How does a small helical protein grip a surface where alanines, a proline and a few larger hydrophobic side chains lie beside charged and polar groups? The nonpolar parts offer packing, but any polar group covered along the way gives up water and needs a partner in return. The target is 5-formyltetrahydrofolate cyclo-ligase from Eubacteriales, and the design is a 63-residue minibinder. All structures and binding outcomes here are computed predictions, not measurements.

Target sequence: MDSAKAALRRVMKARIAALDAAYDKAAGEGIVRRLTAHPAWAAADSVFCYVGRRGEIDTRPLLRAALEEGKTLAVPLCMGPGMMQARAVRSLEELAPAGPYGIPEPPAGAPEVPPQRLALCVLPCLAAAPDGTRLGYGGGYYDRFLPLACNAVKIALCRAVLLEPVLPRECHDVRADFVLTEGALYACKGGG

Starting binder: MKKKLSKKEQKEEIEKYVEKSYKESKEKGLSIKTFAKKTKKYLKKKNFSEKLGIIVMTLVKIQ

Backbone model:
């Protein structure tokens, strides 16, 4: 099972690296547009959203929209291997290049948002399936975090060309409630 | 709060409210933001799950 996921991650990383730049930009913008115009976004007073790095959807417009709309915006702070917290930021200028991957992170003193108080979690993935299965980067960060965010709707962002009909899933893998592409929103069974 | 509905019962009531509210909102040309705010107010009054309400609103929109 682990070797199957590792092989698939290598395949998906190669596909991501080969994406046409114009498509990648347009798909990311389309995903952002669809999410920010959606009732789930409008209803959420608090949002946990990753800061997109190279190869990921550019989430900065989502982060900016959350702040402009007066939502509590939380971003990940790495606390150790496979461990992260949701930390509130008041502006994108508070994010500084840090951590093992050079990803912008909130300052260490940024207040924690208790995971159970999050209304919406926006999730990264290398690939996703319409049933809510996500292929992540292998660190276990979201699978450990998301059960704590027990009141949040989980939406995985996936460019349509990276959507797979079926992905391997283990019993410990946390499904998204929805998968959102630039072309459609998929409601996933067992949503809770 | 005196009579606590199960999650299934809450979902059924939320579905009825949201379907009616969404239809009315579309007929009046109201924004998605206004629709979401009305639904959140209803959920708070009924002490219903906010997550469940967001899920139901999402499902009604994609239909």
């Amino acid at each position: 099972m682990d070797s199957a996921k590792a092989a698939l991650r290598r395949v998906m990383k190669a596909r991501i690296a080969a994406l046409d730049a114009a498509y990648d930009k347009a798909a990311g913008e389309g995903i952002v547009r669809r999410l920010t115009a959606h009732p789930a976004w409008a209803a959420a007073d608090s949002v946990f959203c990753y800061v997109g790095r190279r190869g990921e959807i550019d989430t900065r417009p989502l982060l900016r929209a959350a702040l402009e709309e007066g939502k509590t915006l939380a971003v990940p702070l790495c606390m150790g291997p496979g461990m992260m917290q949701a930390r509130a930021v008041r502006s994108l200028e508070e994010l500084a290049p840090a951590g093992p991957y050079g990803i912008p992170e909130p300052p260490a003193g940024a207040p924690e948002v208790p995971p159970q108080r999050l209304a919406l979690c926006v999730l990264p993935c290398l690939a996703a399936a319409p049933d809510g299965t996500r292929l992540g980067y292998g660190g276990g960060y979201y699978d450990r975090f998301l059960p704590l965010a027990c009141n949040a709707v989980k939406i995985a962002l996936c460019r349509a060309v990276l959507l797979e009909p079926v992905l391997p899933r283990e019993c410990h893998d946390v499904r998204a409630d929805f998968v959102l592409t630039e072309g459609a929103l998929y409601a996933c069974k067992g949503g809770g | 709060m005196k009579k606590k509905l199960s999650k299934k019962e809450q979902k059924e009531e939320i579905e009825k409210y949201v379907e009616k509210s969404y239809k009315e909102s579309k007929e009046k040309g109201l924004s998605i933001k206004t629709f979401a705010k009305k639904t959140k107010k209803y959920l708070k009054k009924k002490n219903f799950s906010e997550k469940l309400g967001i899920i139901v609103m999402t499902l009604v929109k994609i239909q």

The binder meets the target with its second and third helices. Each variant makes its replacements in the running best, initially the starting binder.

The first replacement is p.Lys51Leu, in helix 3. Binder Lys51 rests against target Asn151, Ala152 and Val153 and hydrogen-bonds to the Ala152 backbone, close to the like charge of target Lys154. The variant is predicted to leave this binder far less able to bind the target. No reliable bound arrangement emerges. Leucine removes a possible repulsion, but losing the polar tip may cost much more.

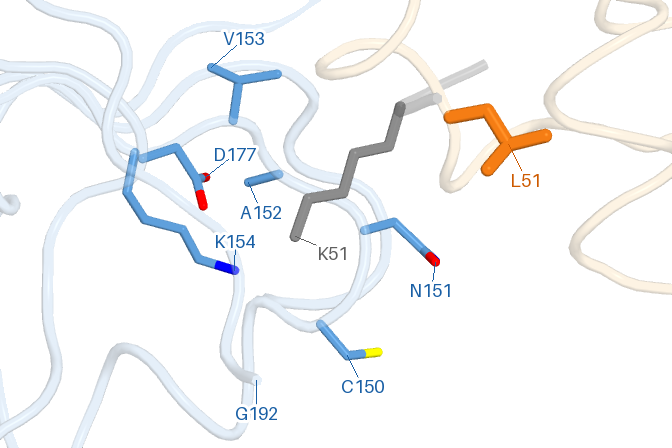
Binder p.Lys51Leu, old side chain gray and new orange, with target residues including Asn151, Ala152 and Lys154 in blue. Only one of the repeated predictions is pictured each time, with dashes for its possible hydrogen bonds; some don't hold up in repeat predictions, and the text doesn't count them.

In p.Lys51Ile, a β-branched side chain replaces the same lysine beside target Asn151 to Val153. My read on the prediction: probably a large loss in affinity. Again the binder cannot be placed with confidence. Like leucine, isoleucine has no side-chain donor for the target backbone, which may be the shared problem.

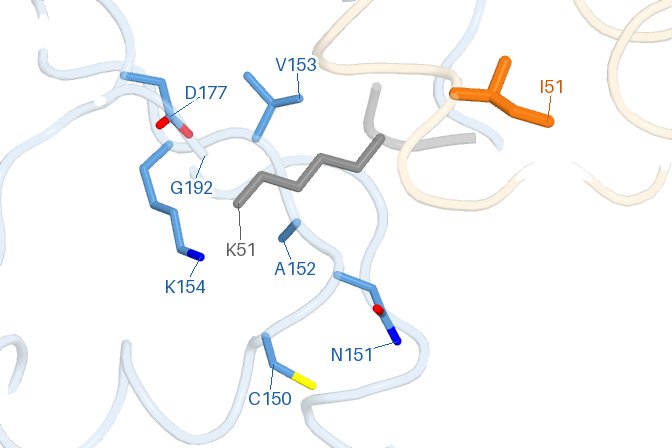
Binder p.Lys51Ile laid onto the earlier design's pose, near target Asn151, Ala152 and Val153.

Next, p.Lys51Trp puts an indole where lysine reaches the backbone of target Ala152. The modelled hold of the binder on the target loosens. The binder docks differently, with Trp51 only grazing target Ala43, which suggests that the bulky ring fits poorly into the lysine's place.

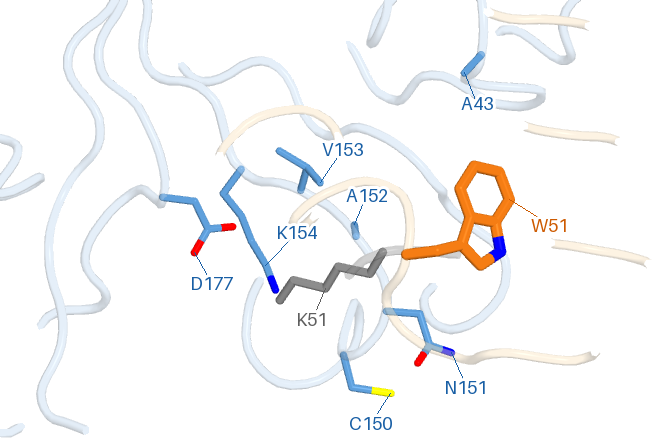
Binder p.Lys51Trp with target Ala43, Asn151, Ala152 and Val153.

Farther along helix 3, p.Lys61Phe replaces a lysine that leans on target Pro39. Engineered into the running best, it is predicted to preserve binding at about the same level. Phe61 touches target His38 as well as Pro39, but the added contact brings no clear benefit, and the starting binder stays.

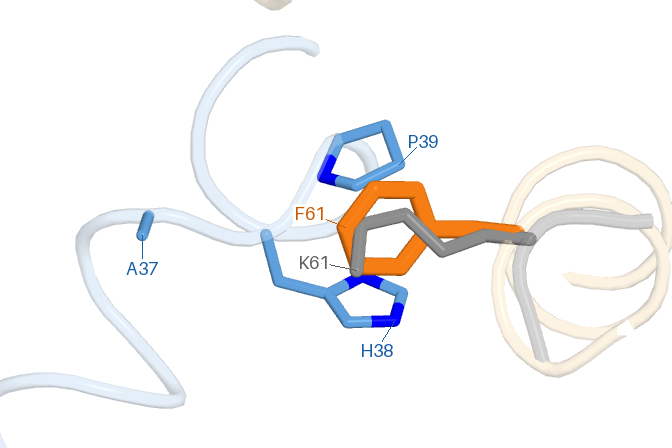
Binder p.Lys61Phe beside target Ala37, His38 and Pro39.

With p.Lys51Phe, a plain aromatic ring replaces the lysine lying along target Asn151 to Val153. This variant is computed to be a much weaker binder than the running best. There is no dependable pose to inspect, though the result fits the idea that hydrophobic bulk alone cannot stand in for this lysine.

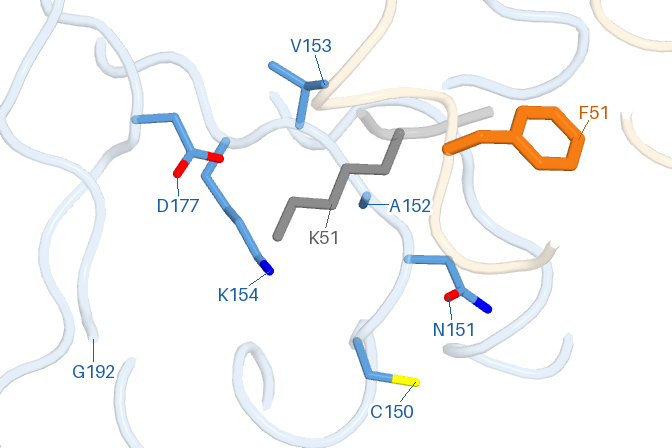
Binder p.Lys51Phe with target Asn151, Ala152, Lys154 and Asp177.

The replacement p.Lys61Arg keeps the positive charge on the side chain that touches target Pro39. It is predicted to be neutral for binding. Arg61 retains that contact and adds a hydrogen bond to the backbone of target Ala37, perhaps worth little more than the bond to water it displaces. It is not carried forward.

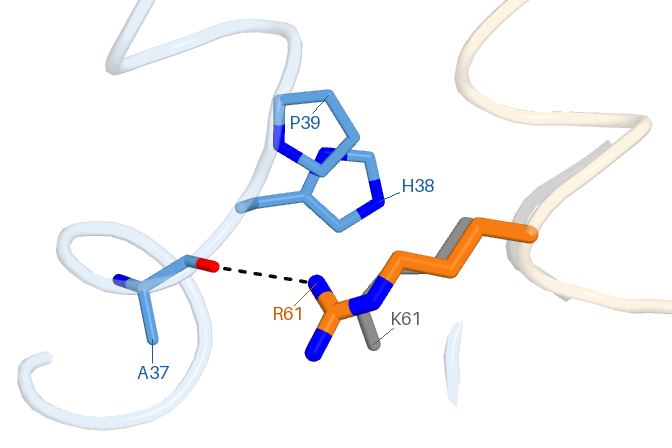
Binder p.Lys61Arg beside target Ala37, His38 and Pro39.

Two helix 3 positions change in p.Thr58Ser/p.Ile62Asp. Binder Thr58 sits against target His38 and Phe178, and binder Ile62 against target Leu185. The pair is expected to leave this binder better able to bind the target, and it becomes the running best. Ser58 keeps only the Phe178 contact, Asp62 still meets Leu185, and binder Met57 now reaches target Pro39. Binder Glu50 is also no longer close to the like charge of target Asp45. The helix may be settling more comfortably, but neither replacement can be credited alone.

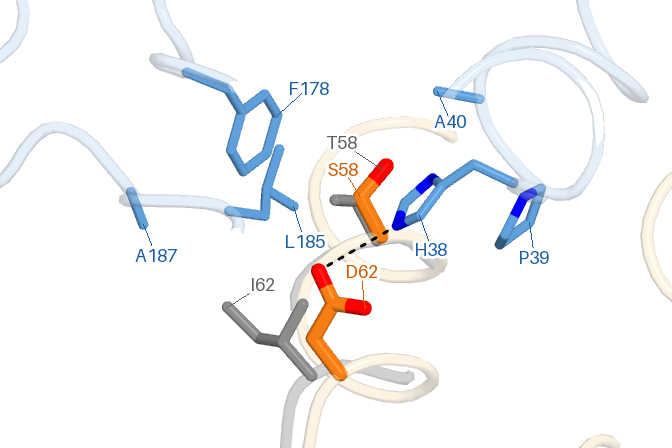
Binder p.Thr58Ser/p.Ile62Asp with target His38, Pro39, Phe178 and Leu185.

On that background, p.Glu50Leu replaces a helix 3 glutamate that has no lasting contact with the target. My read on the modelled result: probably a gain in affinity, and the leucine is kept. Leu50 just brushes target Ala119. Binder Lys61 picks up target His38, while binder Lys51 loses a salt bridge it had been making to target Asp177. So light a touch hardly explains the gain; removing a negative charge from the vicinity of target Asp45 may contribute.

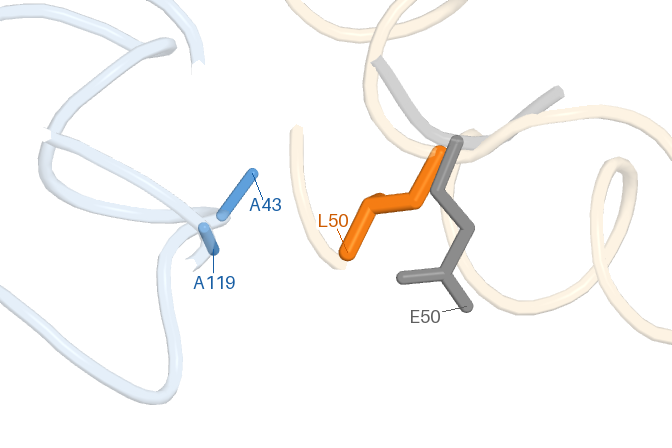
Binder p.Glu50Leu with target Ala43 and Ala119.

In p.Lys51His, an imidazole replaces the lysine that now lies against target Asn151 and Ala152, near Lys154. The predicted hold on the target loosens sharply. His51 hydrogen-bonds to the backbone of target Asn151 and contacts Asn151 and Val153. These contacts do not account for so large a loss, but apparently a hydrogen bond alone is insufficient, and the shorter reach of histidine may matter.

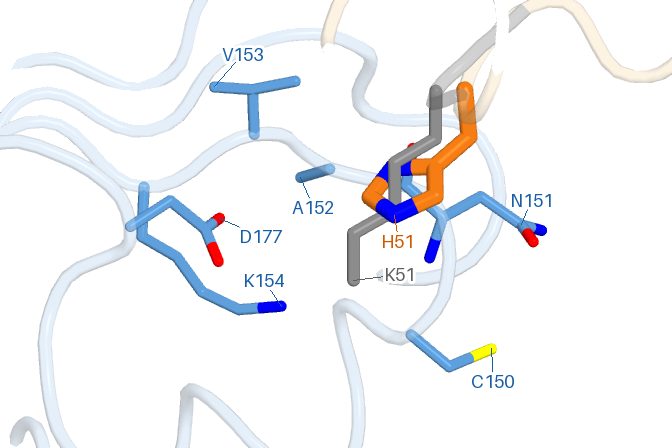
Binder p.Lys51His with target Asn151, Ala152, Val153 and Lys154.

In helix 2, p.Ala36Leu enlarges a residue nestled against target Ala42 and Ala43. Built into the running best, it greatly loosens the computed binding. Leu36 contacts target Pro39 instead, and binder Ile32, Phe35 and Met57 all lose touch with that proline. The salt bridge from binder Lys51 to target Asp177 returns without making up the difference. Leucine probably wedges apart surfaces that a methyl group allows to meet.

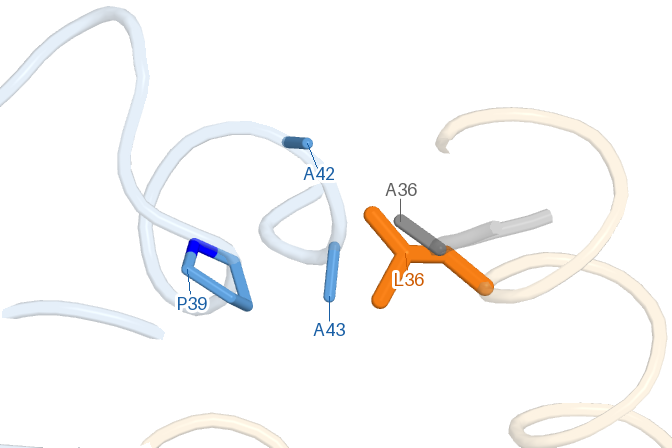
Binder p.Ala36Leu with target Pro39, Ala42 and Ala43.

The replacement p.Ser58Val swaps the serine beside target Phe178 for a branched nonpolar residue. In predicted binding, this variant is essentially no different from the running best. Val58 touches target His38 and Leu185 as well as Phe178, so there seems to be room for it, with little reward for filling the space. Serine stays.

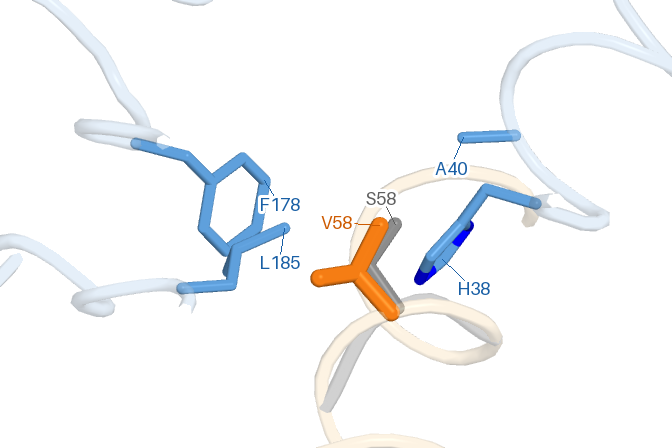
Binder p.Ser58Val with target His38, Phe178 and Leu185.

With p.Lys61Tyr, a phenol replaces the lysine that now touches both target His38 and Pro39. It is predicted to be favorable for binding and joins the running best. Tyr61 has the same two partners, and a flat ring may cover them better than a flexible chain does. Phenylalanine brought no clear gain here, however, so either the hydroxyl or the intervening replacements may matter too.

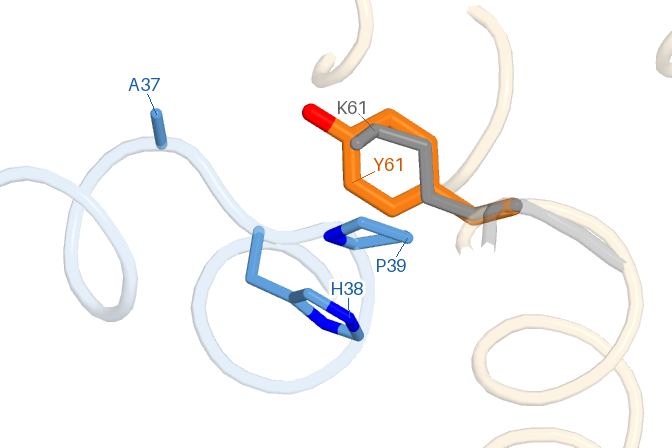
Binder p.Lys61Tyr beside target Ala37, His38 and Pro39.

The same exchange at another site, p.Lys51Tyr, removes the lysine beside target Asn151 and Ala152. The variant is expected to leave this binder about as able to bind the target, and lysine is retained. Tyr51 contacts target Asn151, Ala152, Val153 and Asp177 and hydrogen-bonds to Asp177; binder Ile55 also gains Val153 and Asp177. Set against phenylalanine, this suggests that a long side chain with a donor at its tip suits the position, although the two were tried in different backgrounds.

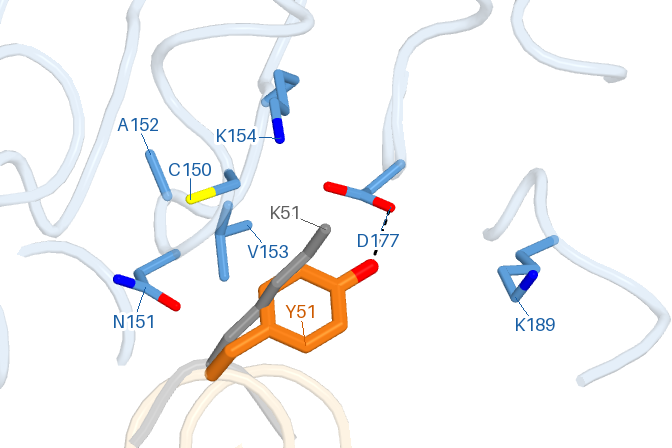
Binder p.Lys51Tyr with target Asn151, Ala152, Val153 and Asp177.

Next, p.Ile54Gln introduces an amide in helix 3 where isoleucine fits against target Ala40, Ala43 and Val153. My read on this prediction: probably a loss in affinity. Gln54 keeps Val153 and hydrogen-bonds to the backbones of target Ala40 and Ala119. Those bonds presumably fail to repay the lost nonpolar packing and the cost of stripping water from the amide.

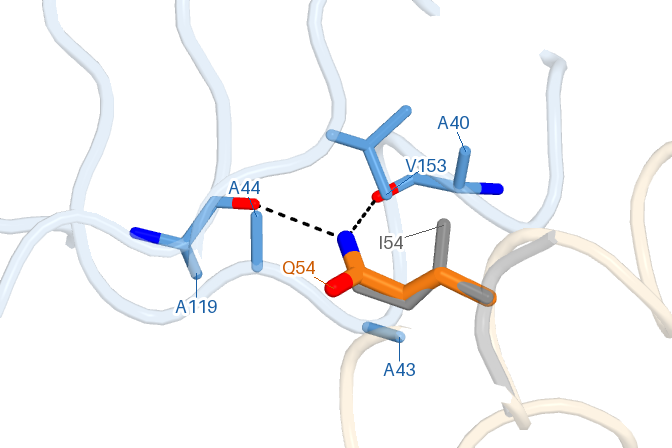
Binder p.Ile54Gln with target Ala40, Ala43, Ala119 and Val153.

Back in helix 2, p.Lys40Tyr replaces a lysine that lies on target Ala43, hydrogen-bonds to its backbone and forms a salt bridge with target Asp45. The binder's modelled hold loosens. Tyr40 only skims those two residues, and binder Met57 comes away from target Pro39. The missing charge pair and backbone bond are the likely cause.

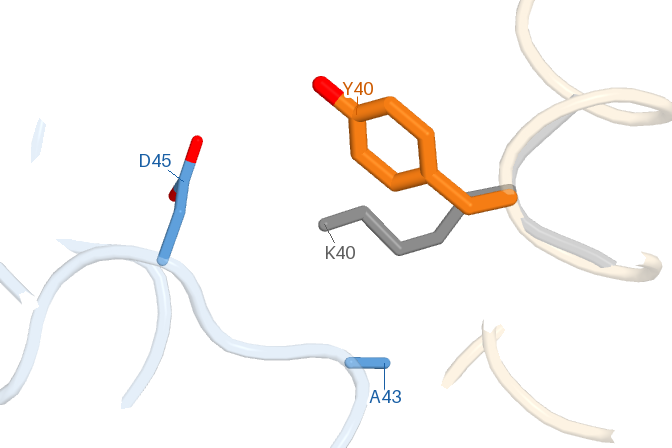
Binder p.Lys40Tyr with target Ala43 and Asp45.

The pair p.Ile32Phe/p.Phe35Met alters two helix 2 residues that both press on target Pro39. Engineered into the running best, it is predicted to loosen binding severely. Phe32 makes only glancing contact with target Ala37, and Met35 finds no stable partner. Target His38 loses its contact with binder Tyr61 and a hydrogen bond with binder Asp62, although binder Lys51 again pairs with target Asp177. Both new residues are hydrophobic, so shape probably matters here; the loss cannot be assigned to either alone.

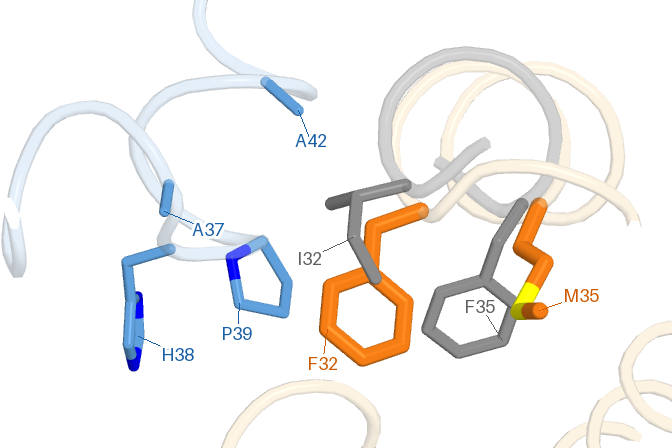
Binder p.Ile32Phe/p.Phe35Met with target Ala37, His38, Pro39 and Ala42.

In helix 1, p.Lys23Asp reverses the charge of a residue with no persistent target contact. The variant is computed to bind much like the running best. Asp23 also stays clear of the target, which probably explains the indifference, and it is not adopted.

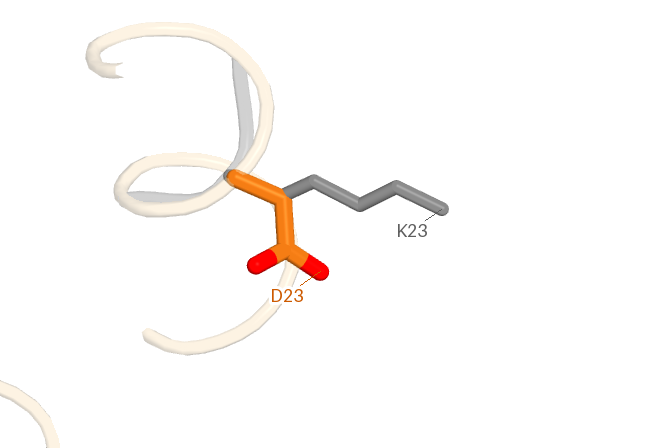
Binder p.Lys23Asp, with no target residue near enough to be drawn.

The replacement p.Lys40Arg offers a guanidinium where lysine engages target Ala43 and Asp45. It is predicted to be neutral for binding, so lysine remains. Arg40 keeps the Ala43 contact, the backbone hydrogen bond and the salt bridge, and also rests against Asp45. Together with the tyrosine result, this suggests that the position calls for a positively charged donor.

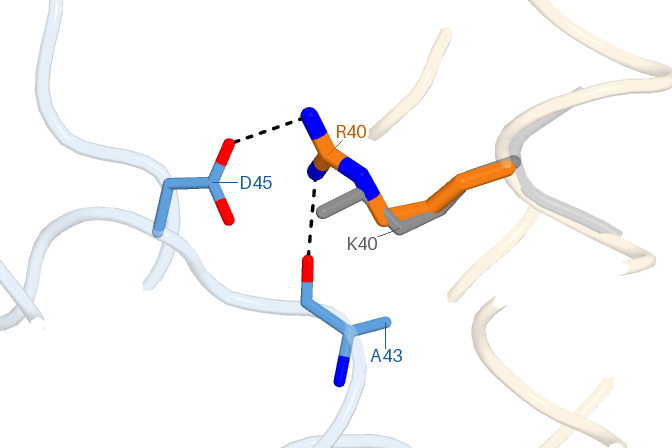
Binder p.Lys40Arg with target Ala43 and Asp45.

The best design overall carries p.Glu50Leu/p.Thr58Ser/p.Lys61Tyr/p.Ile62Asp. It is predicted to bind far better than the starting binder, and its interface is modelled with confidence.

Final binder: MKKKLSKKEQKEEIEKYVEKSYKESKEKGLSIKTFAKKTKKYLKKKNFSLKLGIIVMSLVYDQ

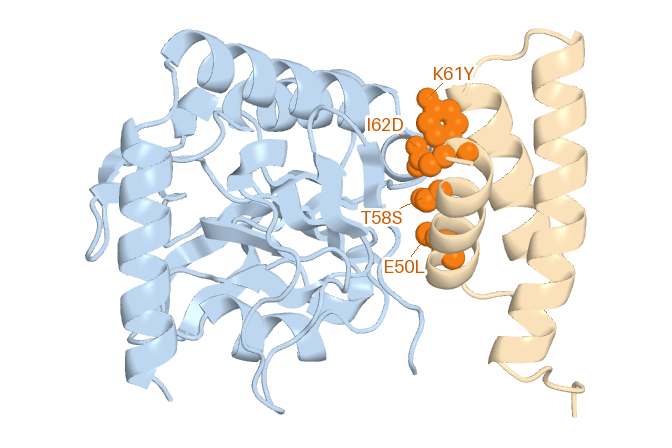
The final complex, target pale blue and binder pale orange, with side chains that differ from the start as orange spheres.

The predictions favor a closely fitted nonpolar center: binder Ile32, Phe35 and Met57 around target Pro39, a small binder Ala36 against target Ala42 and Ala43, binder Ile54 on target Ala40, Ala43 and Val153, and binder Ile55 on target Phe178. They favor tyrosine at binder position 61, over target His38 and Pro39, and leucine rather than glutamate at 50. Binder Ser58 and Asp62 are favored as a pair, with Asp62 hydrogen-bonding to target His38 in the final model, though valine serves about as well at 58.

Among the polar contacts, the predictions favor lysine or arginine at binder position 40, facing target Asp45, and a long, polar-tipped lysine or tyrosine at 51, beside target Asn151 and Ala152. They argue against leucine, isoleucine, phenylalanine, tryptophan or histidine at 51, the bulk of leucine at 36, glutamine at 54, tyrosine at 40, and the combination of phenylalanine at 32 with methionine at 35.